How does a protein grip a surface that mixes oily side chains with charged ones? It has to cover the nonpolar patches while giving a partner to any charge it takes out of water. That is the problem posed by this site on a toxin from Bacteroidota, formed by helices and a short strand. The binder is a nanobody, numbered sequentially along its chain rather than by an antibody scheme. All structures and outcomes here are model predictions, untested by experiment.

Target: MAKYRLSNTAKEDLIRIHHYGVQKFGLQQADEYFETFFEYFEVIARRPYSFEAVDFIKKGYRRFVCGSDSIYYKVNEQTVDIMAIVGQQDLKNKL

Starting nanobody: DVQLQASGGGSVQAGGSLRLSCVASQNVSSLLYMGWYRQVPGSQRERVALILGRYISYAGSVEGRFTISRDNAKNSIYLQMNNLKPEDSAVYYCRAILDTAYWGQGTQVTVSS

The two are predicted to dock like this:
């Protein structure tokens, strides 16, 4: 696996998580957390089958847990598709 | 794929200024993230400045001296570096994110005391 690709949903999730982080923890901490996701995407792309399969949530999906968020992805022939990022910030935003 | 071409590096005396440019092969208006990084040999790349959505941020060591900007008409991202110090000497890389992360080739900045 050489690459990952962000879905539109994952991009929206990243923006939402970053905005929440700015409000709660400040811009510098939010930026650092945002960058950490891209380190995790690289890890996932290098070892796409090393993390939990979550077919019970959605067939073909896998999950990488990072802090209070989970990265949901699926493996295609030459790419890892980052499908969504879900976490406690989502619950707080929805409340 | 997006290709990034960084330029504008060079040698300057301490207190001087340089402007780095990064030209993208595709429209920069749709980029999720645009940023500049730098690296000194033997060290990891250090984030210098970024634009993420409507937010702009800087590393503490360059805040007040460096300014990141973009020009959508020219598909370009800039780093204006003022009051340069010898510790700013590094290879500077631009980075953009759309559907994945893209890196430019580095441009050398050398600041002499």
């Amino acid at each position: 696996m050489a690459k990952y690709r962000l879905s539109n949903t994952a991009k929206e999730d990243l923006i939402r998580i970053h905005h929440y982080g700015v409000q709660k923890f400040g811009l510098q901490q939010a930026d650092e957390y945002f960058e950490t996701f891209f380190e995790y995407f690289e890890v996932i792309a290098r070892r796409p089958y090393s993390f939990e399969a979550v077919d019970f949530i959605k067939k073909g999906y896998r999950r990488f847990v990072c802090g209070s968020d989970s990265i949901y992805y699926k493996v295609n022939e030459q790419t890892v598709d980052i499908m969504a990022i879900v976490g406690q910030q989502d619950l707080k935003n929805k409340l | 794929d997006v290709q990034l071409q960084a330029s504008g590096g060079g040698s300057v005396q301490a207190g001087g200024s340089l402007r780095l440019s990064c030209v993208a092969s595709q429209n920069v208006s749709s980029l999720l993230y645009m940023g500049w990084y730098r690296q000194v040999p033997g060290s990891q790349r250090e984030r210098v400045a970024l634009i993420l959505g409507r937010y702009i941020s800087y590393a503490g060591s360059v805040e007040g001296r460096f300014t990141i900007s973009r020009d959508n008409a020219k598909n370009s991202i800039y780093l204006q570096m003022n009051n340069l110090k010898p510790e700013d000497s590094a290879v500077y890389y631009c980075r953009a994110i759309l559907d994945t992360a893209y890196w430019g080739q580095g441009t050398q900045v050398t600041v002499s005391s």

Swaps are always in the binder, and the contact partners named belong to the target. At the start, the binder's CDR1 loop meets target I15, F34 and E35, CDR2 lies along the helical surface from H18 to F34, and CDR3 reaches F38 and the strand from Y4 to L6.

The first variant changes R to I at position 95 and I to L at 97. R95 forms a salt bridge with target E35, while I97 rests against F34 and F38. Predicted affinity is lower. The model cannot place the binder reliably; losing a charge partner for E35 is a plausible cause, though either swap could contribute.

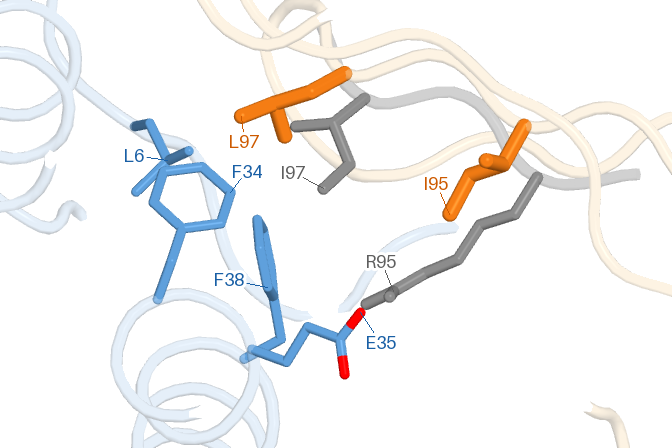
The swaps R to I at 95 and I to L at 97 near target F34, E35 and F38, with old side chains gray, new ones orange and target residues blue. Throughout, dashed lines are the polar contacts of just the one model drawn; the text goes by what most predictions agree on, which may be fewer bonds.

Again from the start, take L to F at position 32, which touches target I15, and I to S at 56, which grazes L27. The pair is predicted to improve binding and becomes the best design so far. F32 reaches K11 and F34 as well as I15, and binder R47 gains a salt bridge to E35. Wider nonpolar coverage may help, although S56, still grazing L27, comes along too.

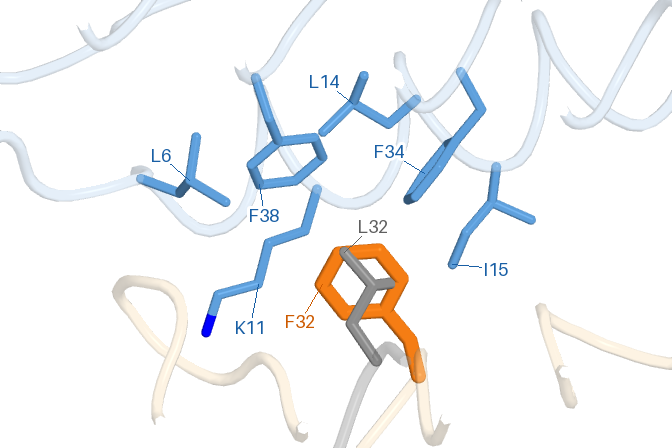
L to F at 32, beside target K11, I15 and F34.

Next come Y to N at position 55, S to T at 57 and D to Y at 99. Y55 covers target H18, H19, V22 and L27, hydrogen bonding to H19. S57 touches L27 and hydrogen bonds to D31, and D99 pairs backbone to backbone with L6. This variant is expected to be a much weaker binder. No dependable pose emerges, perhaps partly because asparagine cannot cover what the ring does.

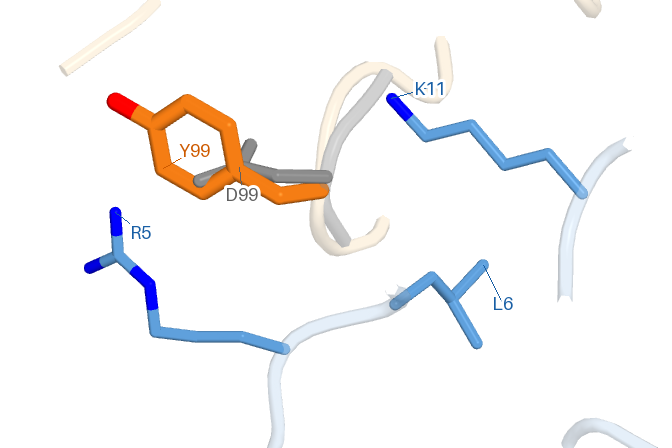
D to Y at 99, near target R5, L6 and K11.

Another variant combines F to L at position 32, Y to R at 55 and S to G at 57, altering contacts with target K11, I15 and F34 and the patch from H18 to D31. Predicted affinity falls. L32 misses F34, R55 only brushes H19 and V22, and glycine has no hydroxyl for D31. Binder R47 picks up D31, apparently without making up the loss.

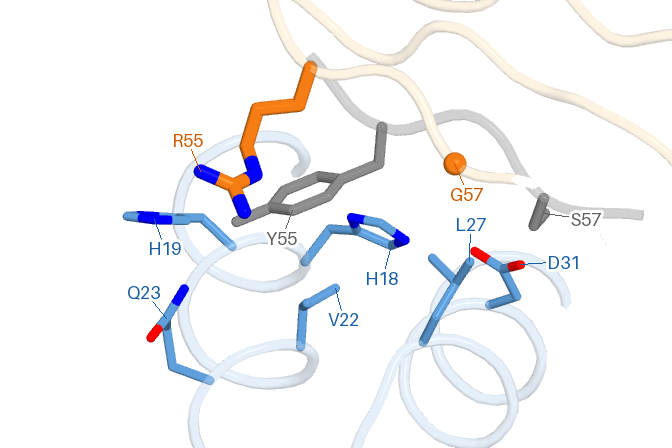
Y to R at 55 and S to G at 57, facing target H19, V22, L27 and D31.

Now consider R to K at position 54, I to Y at 97 and T to W at 100. R54 hydrogen bonds to target H19, I97 lies on F34 and F38, and T100 skims Y4. The combination is predicted to be severely damaging. Its placement is uncertain, so crowding by the two new rings remains a guess.

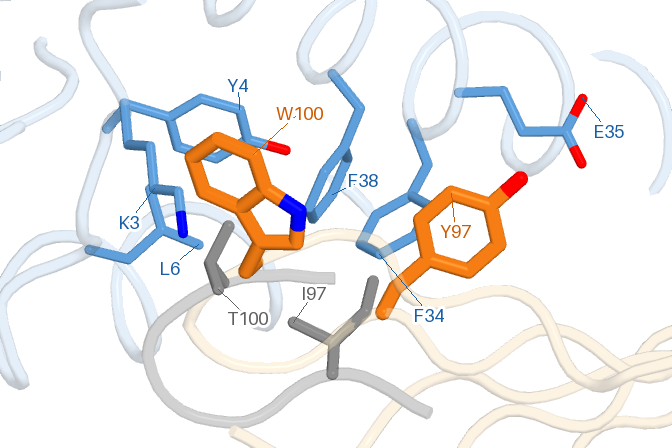
I to Y at 97 and T to W at 100, near target Y4, F34 and F38.

Suppose we change F to I at position 32, Y to I at 55 and T to S at 100. The two rings cover target K11, I15 and F34 and the H18 to L27 patch; T100 hardly reaches Y4. By the model, this variant is far less likely to bind. I32 loses F34, I55 merely grazes L27, and the bridge from binder R47 to E35 disappears. Nonpolar character alone seems insufficient at 55.

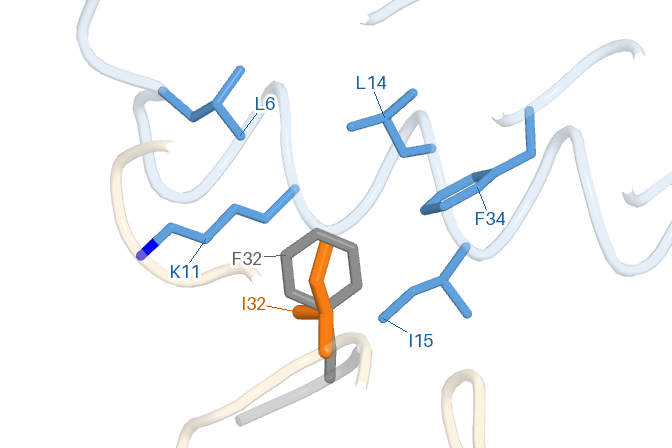
F to I at 32, beside target K11, I15 and F34.

The next swaps are Y to G at position 33, R to E at 54 and D to E at 99. Y33 touches target F34 and hydrogen bonds to E35, R54 bonds to H19, and the backbone of D99 holds L6. Predicted affinity is much lower. With no trustworthy pose, contacts cannot apportion the blame.

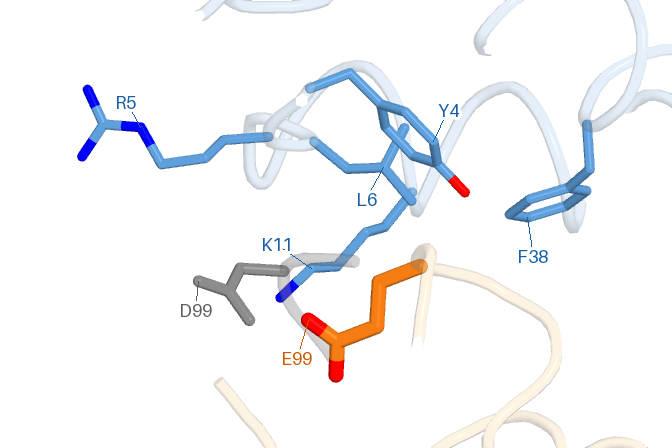
D to E at 99, overlaid on the earlier design's pose near target R5, L6 and K11.

Two conservative swaps follow: F to L at position 32, against target K11, I15 and F34, and I to V at 97, against F34 and F38. They are predicted to impair binding. L32 keeps all three partners, but V97 no longer reaches F34, and binder R47 loses E35. Valine, one carbon shorter, may underfill the space beside the target's phenylalanines.

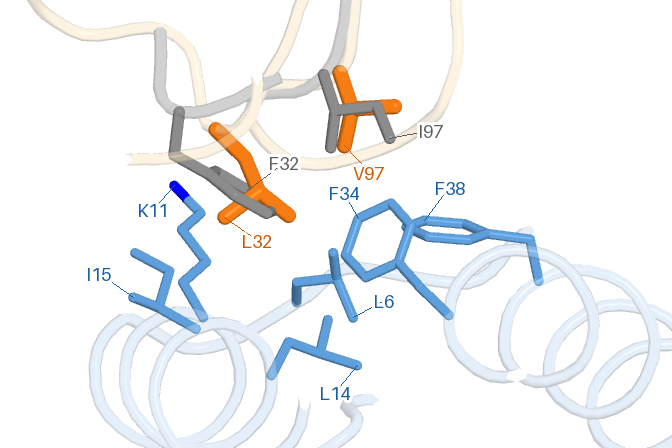
F to L at 32 and I to V at 97, around target I15, F34 and F38.

The same F to L at position 32 now joins Y to K at 33, where the tyrosine contacts target F34 and E35. This variant is expected to be a stronger binder and becomes the best design so far. The pose shifts: K33 forms salt bridges with D31 and E35, L32 adds F38, and binder Y37 hydrogen bonds to D31. Binder R47 gives up E35, and Y55 loses H18 and its hydrogen bond to H19. Lysine suits these acids, but removing the tyrosine may matter in itself.

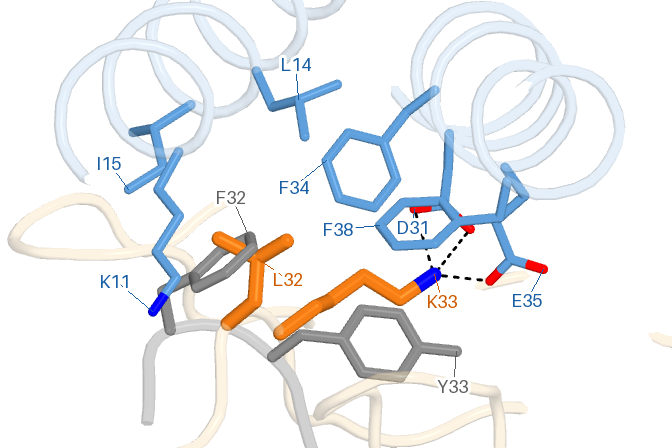
F to L at 32 and Y to K at 33, among target D31, F34, E35 and F38.

From this design, change L to T at position 98 and A to P at 101, neither of which steadily touches the target. The swaps are predicted to be tolerated, with little change, and are not kept. P101 meets target F38, T98 brushes L6 and binder D99 gains a salt bridge to K11, while K33 loses some packing against D31. Added contacts need not raise predicted affinity.

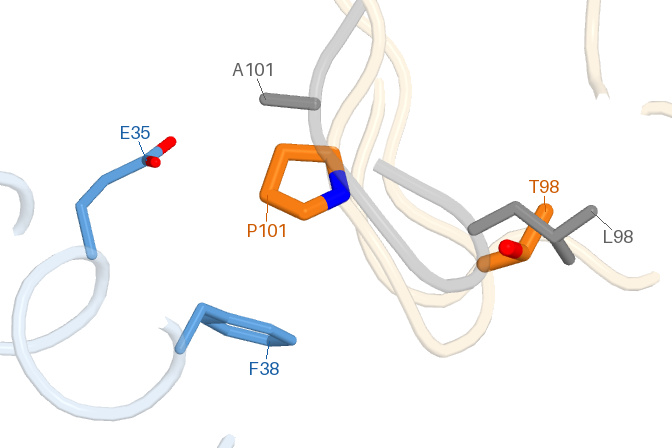
L to T at 98 and A to P at 101, with target E35 and F38.

Then come Y to K at position 55, Y to D at 58 and I to F at 97. In this pose Y55 touches target I15 and H19, Y58 grazes L27, and I97 contacts E35 and F38. The variant is expected to bind more weakly. F97 adds F34, but K55 scarcely reaches H19, binder L32 loses K11, and Y37 loses its hydrogen bond to E35. The larger ring may disturb its neighbours, or the missing tyrosine at 55 may dominate.

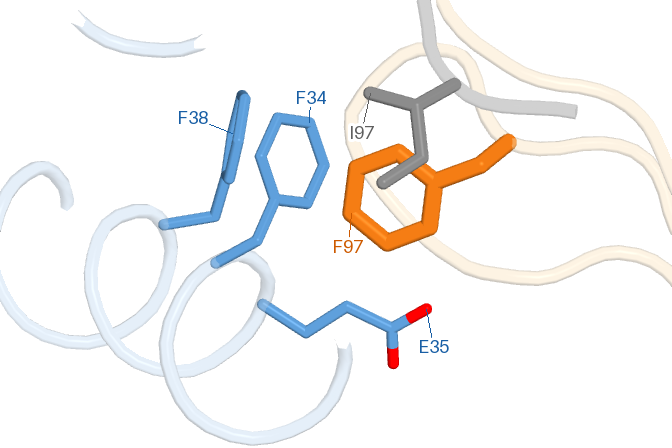
I to F at 97, beside target F34, E35 and F38.

Now take V to I at position 28, which has no stable target contact, and K to Y at 33, which bridges target D31 and E35. Predicted affinity drops sharply. Y33 hydrogen bonds to E35 and binder Y55 recovers its earlier contacts, but the lysine's salt bridges go, and L32 loses K11 and F38. Since I28 also stays clear of the target, the tyrosine is the likelier culprit.

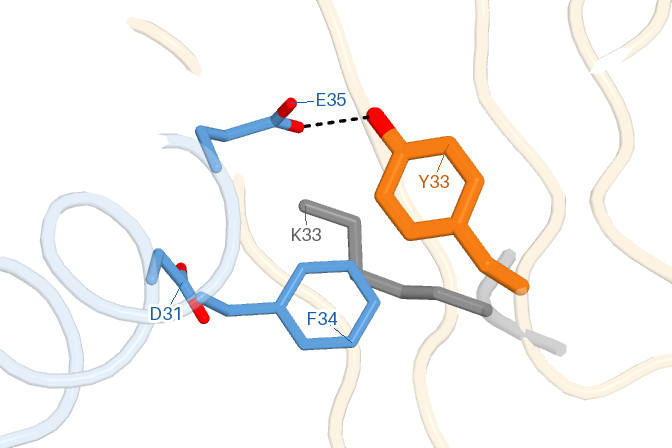
K to Y at 33, facing target D31, F34 and E35.

Another variant pairs K to S at position 33, again replacing the partner of target D31 and E35, with S to N at 29 and A to P at 101, both without steady contacts. It is predicted to be advantageous and becomes the best design so far. The pose moves again: S33 only skims F34, P101 nestles against Y4 and F38, and N29 stays off the target. Binder R47 now bridges E32 and E35, and Y55 regains H18. Lysine is thus dispensable, perhaps because R47 takes over charge pairing. No single swap can be credited, and proline at 101 brought no net gain with its earlier partner.

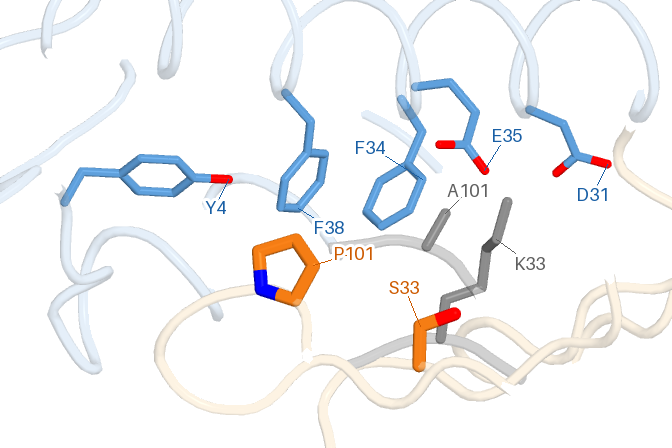
K to S at 33 and A to P at 101, near target Y4, F34, E35 and F38.

On that background, change L to I at position 50, which contacts target D31, and R to I at 95, the salt-bridge partner of E35. The model makes binding far less likely and settles on no reliable pose. Both variants lacking R95 behave this way, suggesting that its charge matters, though neither tests it alone.

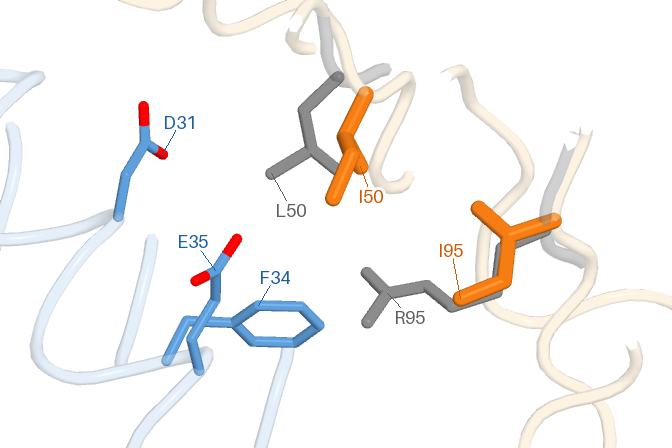
L to I at 50 and R to I at 95, near target D31 and E35.

Next are R to Y at position 54, S to H at 57 and P to V at 101. R54 leans on target H19, S57 contacts L27 and D31, and P101 touches Y4 and F38. Predicted affinity is lower. H57 preserves the hydrogen bond to D31, but Y54 finds no steady partner, V101 loses Y4, and binder R47 loses E32. These scattered losses may add up.

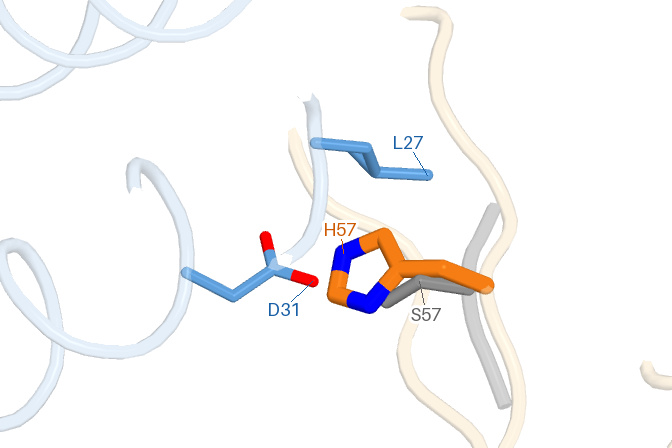
S to H at 57, beside target L27 and D31.

Consider L to I at position 50, against target D31, with Y to H at 55, over H18, H19, V22 and L27. This pair is predicted to impair binding. I50 only brushes E35, H55 retains just L27, and binder R47 loses both salt bridges. The smaller ring probably cannot span the patch.

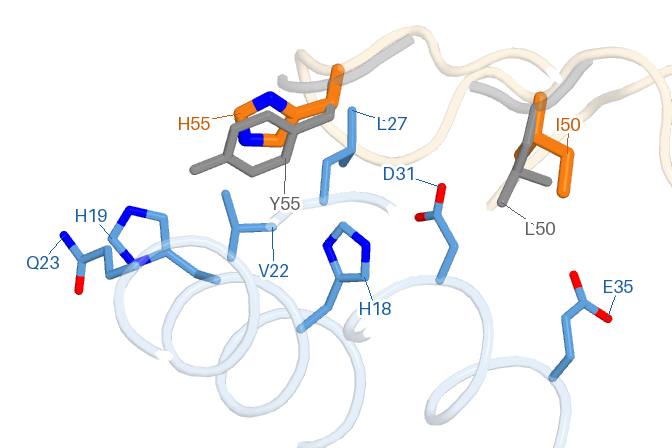
L to I at 50 and Y to H at 55, with target H18, H19, V22, L27 and D31.

A further variant makes L to E at position 52, S to W at 57 and D to R at 99. L52 sits on target H18 and F34, S57 hydrogen bonds to D31, and D99 lies along R5 and L6. A much weaker binder is expected. The pose is unresolved, but the swaps would put an acid on a nonpolar patch, bulk in place of serine, and a positive charge near R5 and K11.

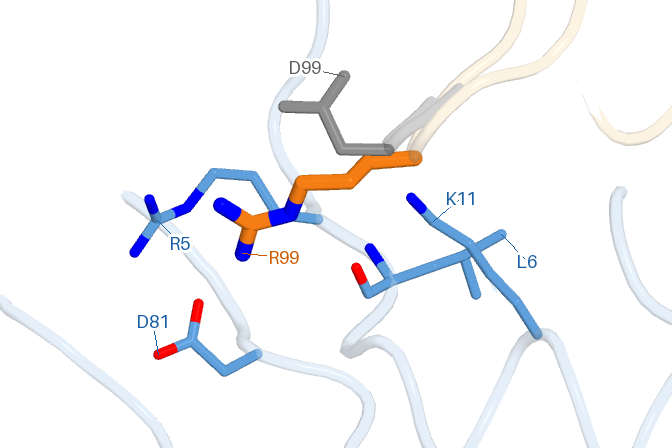
D to R at 99, overlaid on the earlier design's pose near target R5, L6 and K11.

Now take L to R at position 52, L to V at 98 and P to Y at 101. L52 covers target H18 and F34, the backbone of L98 hydrogen bonds to K11, and P101 meets Y4 and F38. Predicted affinity is far lower. R52 keeps the leucine's contacts and bridges D31 and E35, yet binder R47 loses both its bridges and Y37 its bond to E35. V98 loses the K11 bond, and Y101 has no lasting contact. The new arginine may simply displace existing partners of the acids.

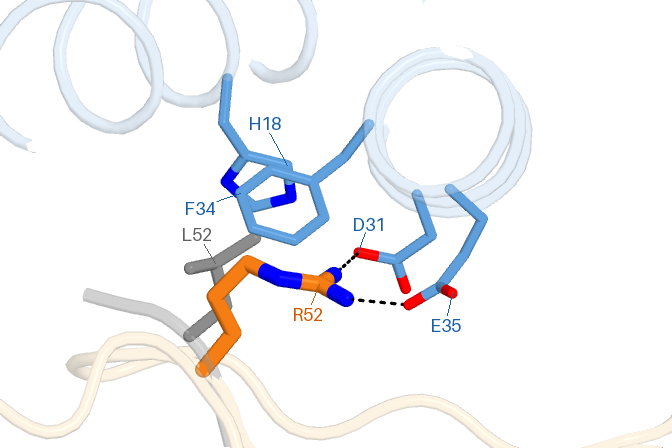
L to R at 52, among target H18, D31, F34 and E35.

The best design overall is the one carrying N29, S33, S56 and P101, with position 32 back at leucine. It is predicted to bind far more strongly than the start, with a confidently modelled interface.

Final nanobody: DVQLQASGGGSVQAGGSLRLSCVASQNVNSLLSMGWYRQVPGSQRERVALILGRYSSYAGSVEGRFTISRDNAKNSIYLQMNNLKPEDSAVYYCRAILDTPYWGQGTQVTVSS

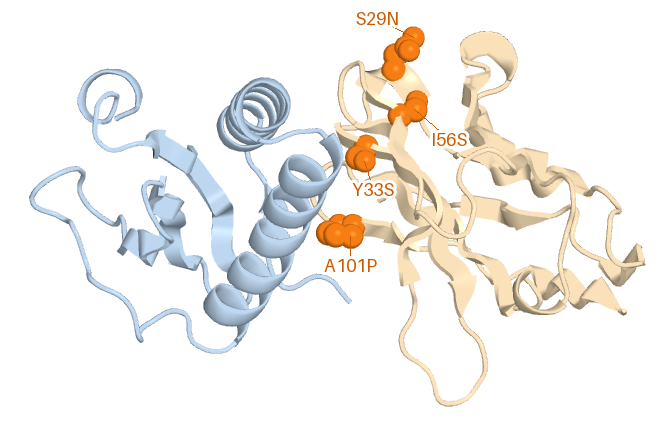
The final complex, with the target pale blue, the binder pale orange and side chains that differ from the start as orange spheres.

What does this target want? The predictions favor nonpolar cover for target I15, F34 and F38, supplied by binder L32, L52 and I97, with P101 reaching Y4 and F38. They favor tyrosine at 55, spanning target H18, H19, V22 and L27; every variant replacing it fares worse. The target's acids want well-placed partners: binder R95, R47 and Y37 for E35, R47 for E32, and the S57 hydroxyl for D31, with L50 alongside. Binder L98 and D99 add backbone hydrogen bonds to target K11 and L6. At 33, serine or lysine appears preferable to tyrosine.

The predictions argue against removing R95, putting charge at 52, resizing I97, or adding salt bridges at the expense of existing ones. Because every variant combines swaps, these preferences rest on patterns across variants rather than on any residue tested alone.